# Shaping a nanobody against a fungal A/B barrel protein

The starting design is a nanobody that sits against a helix and the following loop of a stress-response A/B barrel domain-containing protein from Filobasidium floriforme. Every structure and outcome here is a computed view of the interface, and none is a laboratory measurement.

Target: MLPRILTTAAITTTLLRQTIKKMAPVTHIVGFRFKPTVSEEDKQRLIREMVGLGKNCVKEDGKPYILSLTGGPQSSPEKAFATPHDLVFHVLFASAADRDYYLEKDQAHKKFGGETAAKLLDGENGGVVVLDFEHVLEG

Starting nanobody: QVQLVESGGGLVQAGDSLRLSCAASGRTSSLNWVGWFRQAPGKERERVASIYIIWDVKDYADSVKGRFTISRDNAKRTLYLQMNTLKPEDTAVYYCAAVDNDVEKYWGQGTQVTVSS

Predicted starting complex, target first:
């Protein structure tokens, strides 16, 4: 049998190509606006459930993939520029692919949407606003 | 940037069914909420049914639950309202509405539904 040494170079080239495919991190910022009739208890439940997605969102292997999920009440003193949203959340993903999985596939996110958010948020008056960006290397 | 055009209204008898359509054009990929509203003579406009696009979740006014069904056909960019077991109190102008990611609301011109007893 001829040598297997040539396959070592091919394996190294494959590993370099996989490294080149690394995706930039993505920040997903979402604002929520409650319906006028929503109780304080229901607002706090939504906050707990939304923050809880940071650990409850998992892929098929059962592993969490959200790097960070934080948020809270809108508190900007710049009233002329602040949106009418009551809550703001910052969600950090390792890649656009992870953000897309969260939006399209994640069952905990879908359950949160259907069982909690859709009942409490004021969709006809801008109940959800989204700002996404891929991280730049330097500022 | 989004245009909405309703169709399918008309005069029907109590107990009949009717299906409304709302054709959307323009920047429809930016929409995150769509719905149907109605306004009867002398009354305020009320939400009838809606879809939260990001979760694909439907919501209905109590007065129409079990009788009306909202749905979408993404390929046709069309929103539907199937109205079954119509009652005279369902008589109204029905409006299609959508909200985009800049919190801008778009309205159609409306379609009349009249339910006679």
């Amino acid at each position: 049998m001829l040598p297997r040494i040539l396959t070592t170079a091919a394996i190294t080239t494959t590993l370099l190509r996989q490294t080149i495919k690394k995706m930039a991190p993505v920040t997903h910022i979402v604002g929520f606006r409650f319906k006028p009739t929503v109780s304080e208890e229901d607002k706090q439940r939504l906050i707990r459930e939304m923050v809880g997605l940071g650990k409850n969102c998992v892929k098929e292997d059962g592993k969490p993939y959200i790097l960070s999920l934080t948020g809270g009440p809108q508190s900007s003193p710049e009233k002329a520029f602040a949106t009418p949203h009551d809550l703001v959340f910052h969600v950090l993903f390792a890649s656009a692919a992870d953000r897309d999985y969260y939006l399209e596939k994640d069952q905990a996110h879908k359950k949160f949407g259907g069982e909690t958010a859709a009942k409490l948020l004021d969709g006809e008056n801008g109940g959800v606003v989204v700002l996404d960006f891929e991280h730049v290397l330097e500022g | 940037q989004v245009q909405l055009v309703e169709s399918g209204g008309g005069l029907v008898q109590a107990g009949d069914s009717l299906r409304l359509s709302c054709a959307a054009s323009g920047r429809t990929s930016s929409l995150n909420w769509v719905g149907w509203f109605r306004q009867a003579p002398g009354k305020e406009r009320e939400r009838v049914a809606s879809i939260y696009i990001i979760w694909d979740v439907k919501d209905y006014a109590d007065s129409v639950k079990g009788r009306f069904t909202i749905s979408r056909d993404n390929a046709k960019r069309t929103l539907y309202l199937q109205m079954n077991t119509l009652k005279p109190e369902d008589t109204a102008v029905y409006y299609c509405a959508a909200v985009d990611n800049d919190v801008e609301k778009y309205w159609g011109q409306g379609t009349q539904v009249t339910v006679s007893s």

Residues are numbered sequentially along each chain, without an antibody numbering scheme. In the binder's CDR2, Tyr52, Ile54, Trp55 and Val57 cover a nonpolar patch formed by the target's helical Gly113, Gly114, Ala117 and Ala118, together with Leu121 and Val128. Binder Asp59 forms a salt bridge with target Lys35.

The target loop from Gly123 to Gly126 meets Trp33 of CDR1, Phe37 of the framework, and Val99, Val103 and Lys105 of CDR3. Each variant is built on, and compared with, the best design so far, called the baseline.

## 1. K58G

The calculation favors K58G, which becomes the baseline. Neither lysine nor glycine at this CDR2 position holds a steady contact with the target, and binder Val57 loses its packing against target Ala118, so contacts do not explain the gain. Glycine's backbone freedom may help CDR2 settle.

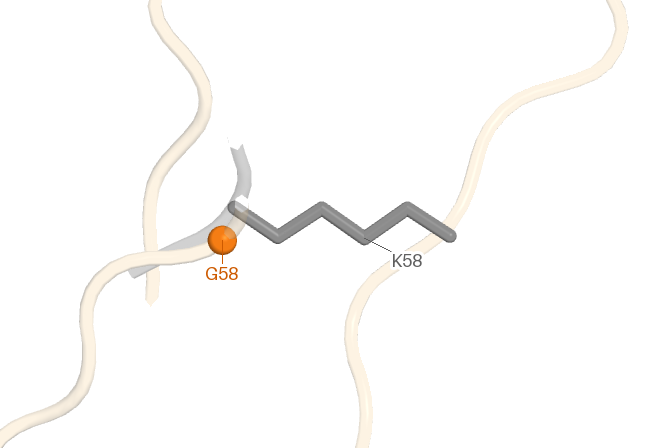
K58G, with the old side chain gray and the new orange; target residues, blue in other close-ups, are too distant to be drawn. Throughout, dashed lines are the polar contacts of just the one model drawn; the text goes by what most predictions agree on, which may be fewer bonds.

## 2. Y52K/V99R/V103Y

Y52K/V99R/V103Y is strongly disfavored. In the baseline, Tyr52 lies against target Ala118, Leu121, Gly123 and Val128 and hydrogen-bonds to the Gly123 backbone, while both valines rest on the target loop. The variant cannot be placed reliably. Burying new charges may be costly, but the swaps cannot be judged separately.

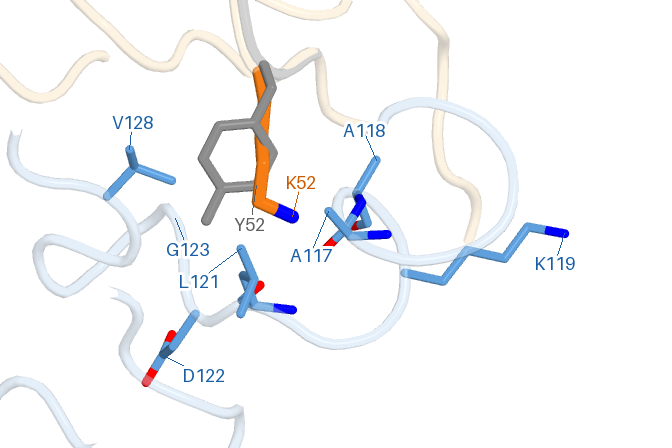
Y52K, with the variant laid onto the earlier design's pose, near target Ala118, Leu121, Gly123 and Val128.

## 3. I54V

I54V makes no appreciable difference, and the baseline stays. Ile54 of CDR2 only grazes target Leu103 and His109. The shorter valine has no lasting contact, and binder Trp55 loses its packing against target Val128. Position 54 appears peripheral.

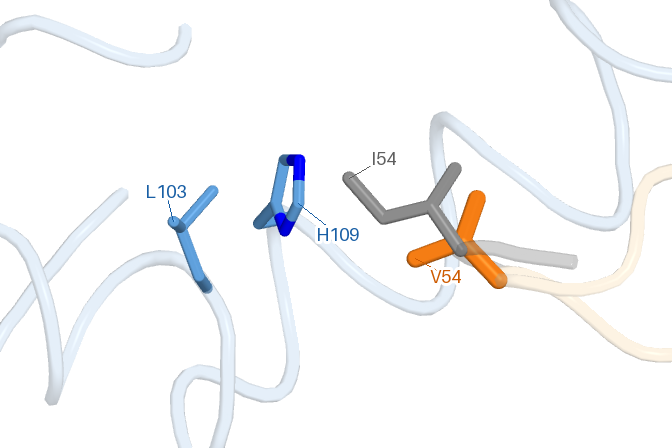
I54V beside target Leu103 and His109.

## 4. V99L

V99L is disfavored by the calculation. Leucine rests against target Glu124 as valine does, and binder Lys105 gains a hydrogen bond to that residue's backbone. However, binder Val103 loses target Asn125 and Gly126. The extra bulk may shift CDR3, so that the cost falls on a neighbor.

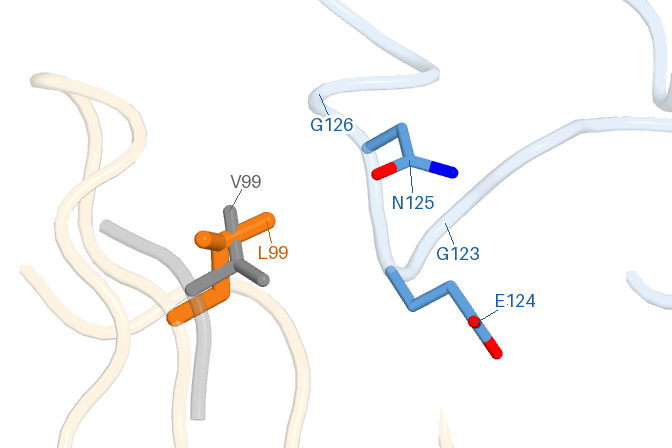
V99L beside the target loop from Gly123 to Gly126.

## 5. Y52G/W55F/V57L

The calculation heavily disfavors Y52G/W55F/V57L. Gly52 keeps none of tyrosine's contacts. Phe55 retains target Gly113 and Ala117 and reaches His109, but gives up Ala118 and Val128, while Leu57 meets target Gly114 as valine does. Together, these CDR2 swaps probably leave the nonpolar patch poorly covered.

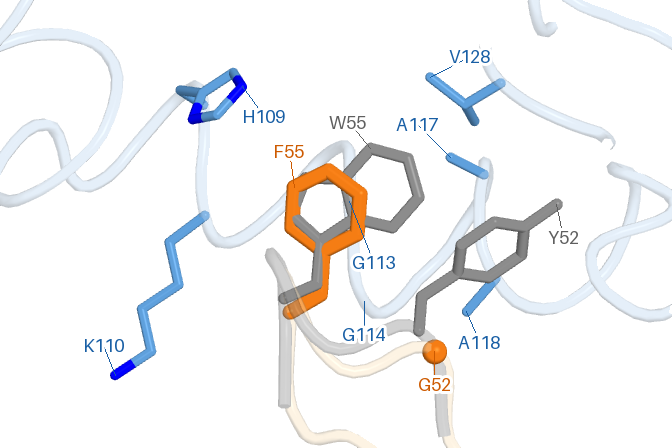
W55F and Y52G with target His109, Gly113, Ala117, Ala118 and Val128.

## 6. W33R

W33R is disfavored by a wide margin. The binder's Trp33 lies against target Gly123 and Glu124, whereas arginine yields no dependable arrangement of the complex. A nearby glutamate does not guarantee a useful salt bridge. Glycine leaves the target backbone exposed, and a broad, flat ring probably suits that surface better.

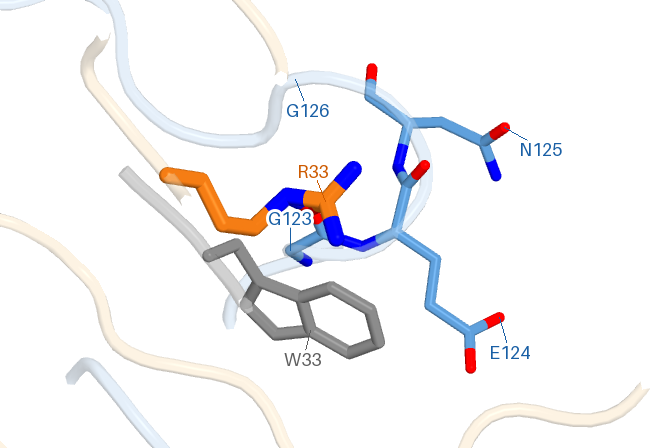
W33R with target Gly123, Glu124, Asn125 and Gly126.

## 7. D59S/V99L/V103R

D59S/V99L/V103R is sharply disfavored. Asp59 pairs with target Lys35 and leans on Lys119; serine loses the salt bridge and merely brushes target Ala118 and Lys119. Arg103 trades valine's packing on the loop for a place near the target's Arg33, a like charge. Leu99, already disfavored alone, still meets target Glu124. Poorer electrostatics plausibly adds to its penalty.

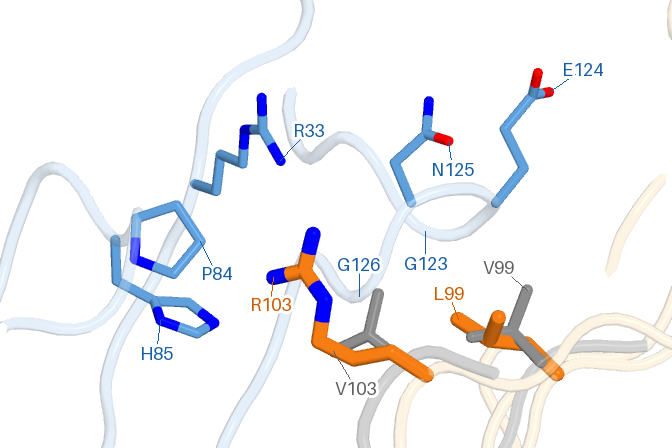
V103R and V99L with target Arg33 and the loop from Gly123 to Gly126.

## 8. Y52R

The calculation strongly disfavors Y52R. Tyrosine's packing and backbone hydrogen bond give way to a complex with no trustworthy placement. This swap isolates binder position 52, and suggests that a charged side chain is unwelcome over target Ala118, Leu121 and Val128.

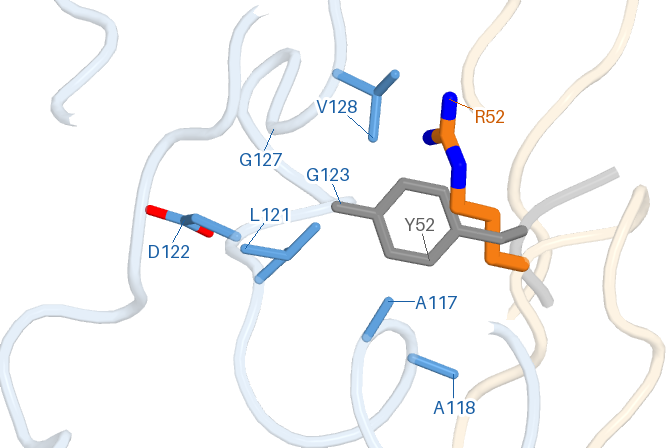
Y52R with target Ala118, Leu121, Gly123 and Val128.

## 9. K105I

K105I is disfavored. Lys105 of CDR3 runs alongside target Glu124 and hydrogen-bonds to Asn125, while isoleucine only skims Glu124. This polar, acidic part of the target seems to suit lysine's reach and amino group, both of which isoleucine lacks.

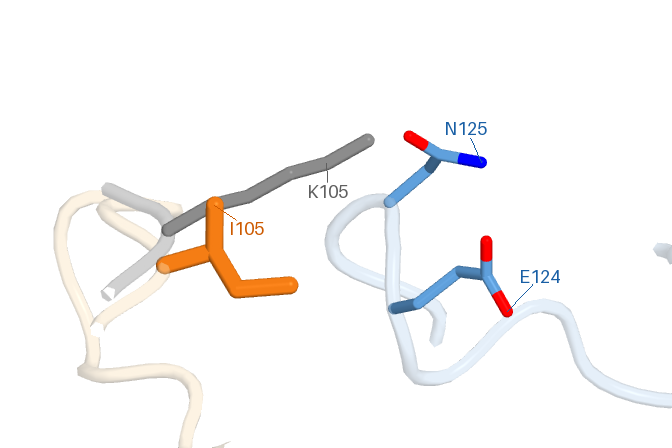
K105I beside target Glu124 and Asn125.

## 10. N32I/W33N/V57K

N32I/W33N/V57K is heavily disfavored by the calculation. In the baseline, Asn32 lightly touches target Val128, Trp33 covers target Gly123 and Glu124, and Val57 meets target Gly114. The variant's position is too uncertain to assign contacts. Losing the tryptophan is a plausible cause, though the other swaps may contribute.

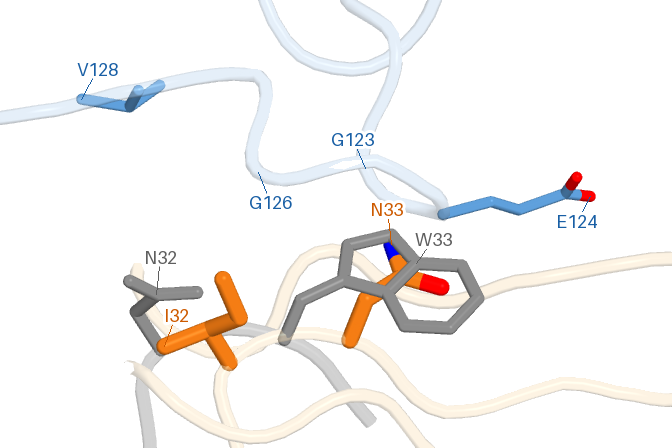
W33N and N32I with target Gly123, Glu124, Gly126 and Val128.

## 11. W33S

W33S is strongly disfavored. Without the ring against target Gly123 and Glu124, the nanobody again finds no reliable placement. Small, neutral serine fares as poorly as long, charged arginine, which points to the missing tryptophan surface as the shared problem.

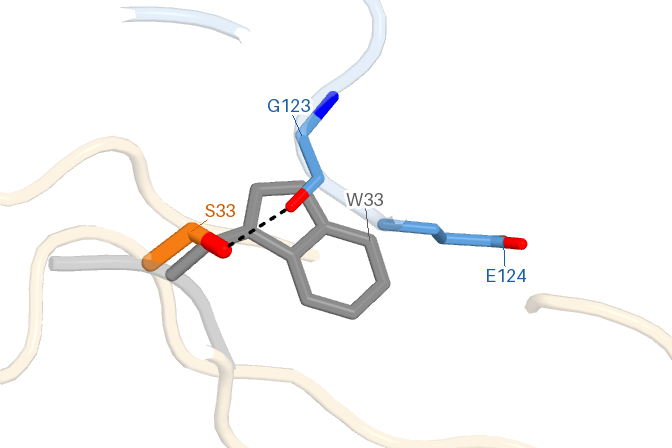
W33S with target Gly123 and Glu124.

## 12. V57A

V57A is favored by the calculation and joins K58G in the baseline. Both valine and alanine sit against target Gly114, so the contacts leave the gain unexplained. A smaller side chain might fit the helix more easily with the present CDR2 neighbors.

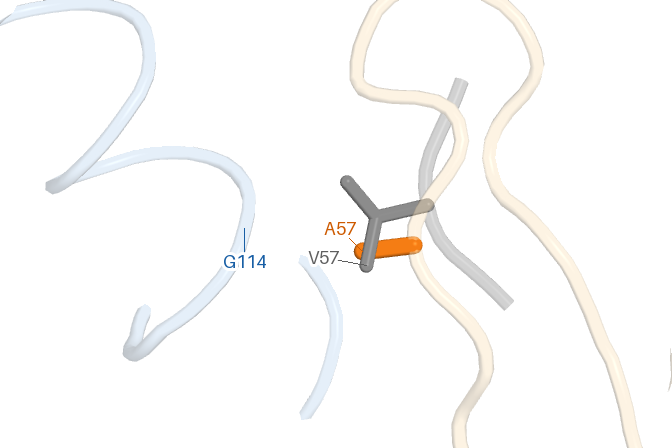
V57A beside target Gly114.

## 13. I54R

The calculation is essentially indifferent to I54R, which is not kept. Ile54 has no persistent contact in this baseline, and arginine just reaches target His109. Binder Tyr52 moves its hydrogen bond from the backbone of target Gly123 to that of Val128. The charge is probably tolerated because it can stay solvated at the rim.

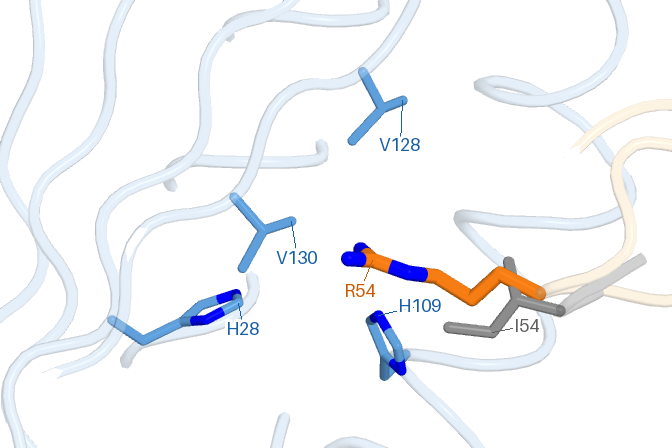
I54R with target His28, His109, Val128 and Val130.

## 14. V103A

V103A comes out about level, and the baseline keeps valine. Packing against target Asn125 and Gly126 shrinks to a faint touch on Gly126. Binder Lys105 also loses its hydrogen bond to Asn125, while binder Ile54 gains contact with target His109. Valine's packing appears dispensable here, so its loss may not fully explain the V99L result.

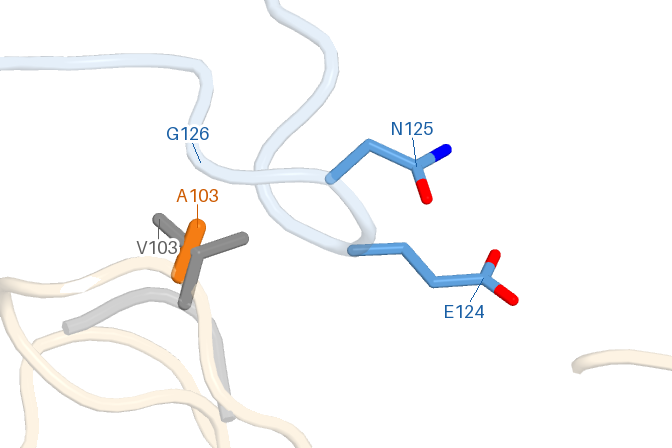
V103A beside target Glu124, Asn125 and Gly126.

## 15. V99F

The calculation disfavors V99F. Phenylalanine still meets target Glu124, but binder Lys105 exchanges its packing and salt bridge with that residue for a hydrogen bond to its backbone. New contacts, from binder Arg47 to Glu124 by a salt bridge and from binder Ile54 to target His109, do not compensate. As with leucine, extra bulk seems to disturb the neighboring CDR3 residues.

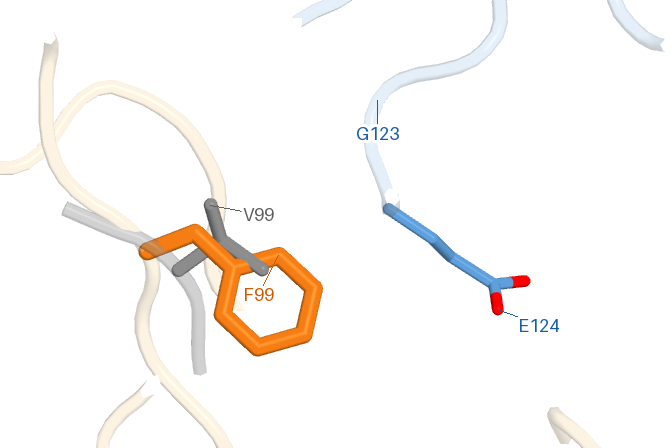
V99F beside target Gly123 and Glu124.

## 16. Y52I/I54R/A57V

Y52I/I54R/A57V is favored and becomes the baseline. Ile52 keeps only the packing against target Gly123 from tyrosine's wider footprint. Arg54 now hydrogen-bonds to the backbone of target Leu103, Val57 meets target Gly114 as alanine does, and binder Lys105 loses its hydrogen bond to target Asn125.

No single swap can take the credit. Arg54 alone is neutral, and alanine beats valine at position 57 when Tyr52 is present, so these residues may depend on one another. A compact, nonpolar Ile52 could let CDR2 seat differently.

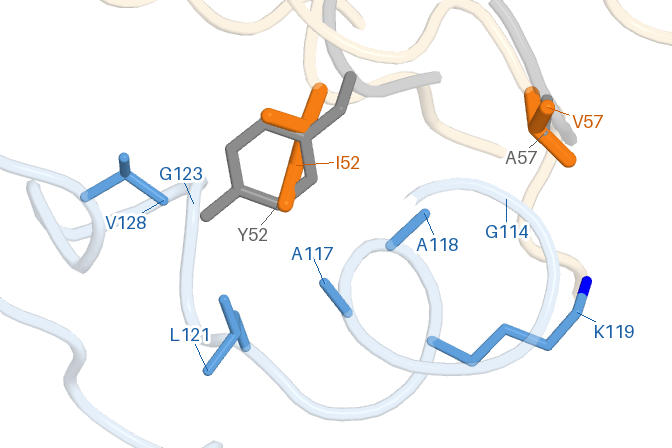
Y52I and A57V with target Gly114, Ala118, Leu121, Gly123 and Val128.

## The resulting design

This last variant is the best overall, and the calculation favors it greatly over the start. It carries Y52I/I54R/K58G, with position 57 back to valine.

Final nanobody: QVQLVESGGGLVQAGDSLRLSCAASGRTSSLNWVGWFRQAPGKERERVASIIIRWDVGDYADSVKGRFTISRDNAKRTLYLQMNTLKPEDTAVYYCAAVDNDVEKYWGQGTQVTVSS

Its interface is predicted with confidence. The backbone of binder Gly58 hydrogen-bonds to target Lys119, and binder Trp55 spans target Phe32, Gly113, Ala117, Leu121 and Val128.

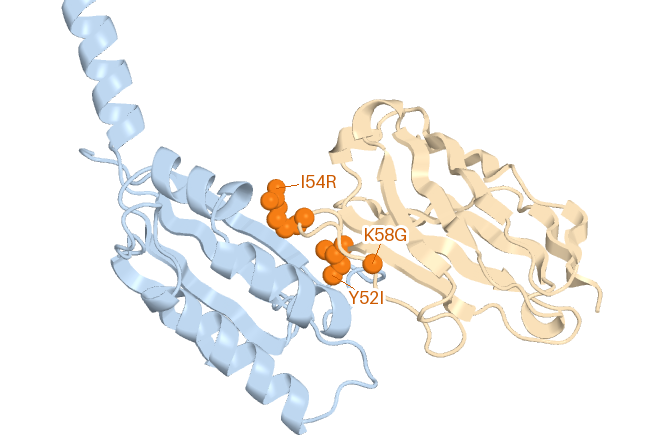
The whole final complex, with the target pale blue, the binder pale orange and side chains that differ from the start as orange spheres.

## What this target wants from a binder

Around target Gly123 and Glu124, the predictions favor a binder with a broad tryptophan ring at 33, a compact valine at 99 and a long, positive lysine at 105.

Over the helix and nonpolar patch, they favor a hydrophobic residue at binder position 52, alanine or valine at 57 depending on the neighbors, and glycine at 58. The best design also retains Trp55 and the salt bridge from Asp59 to target Lys35, although neither is tested alone. Binder position 54 is permissive, and 103 accepts valine or alanine.

The predictions argue against replacing binder Trp33 with a polar residue, enlarging 99, making 105 nonpolar or putting a positive charge at 52. On weaker evidence from combined swaps, they also discourage glycine at 52 and a positive charge at 103, close to the target's Arg33.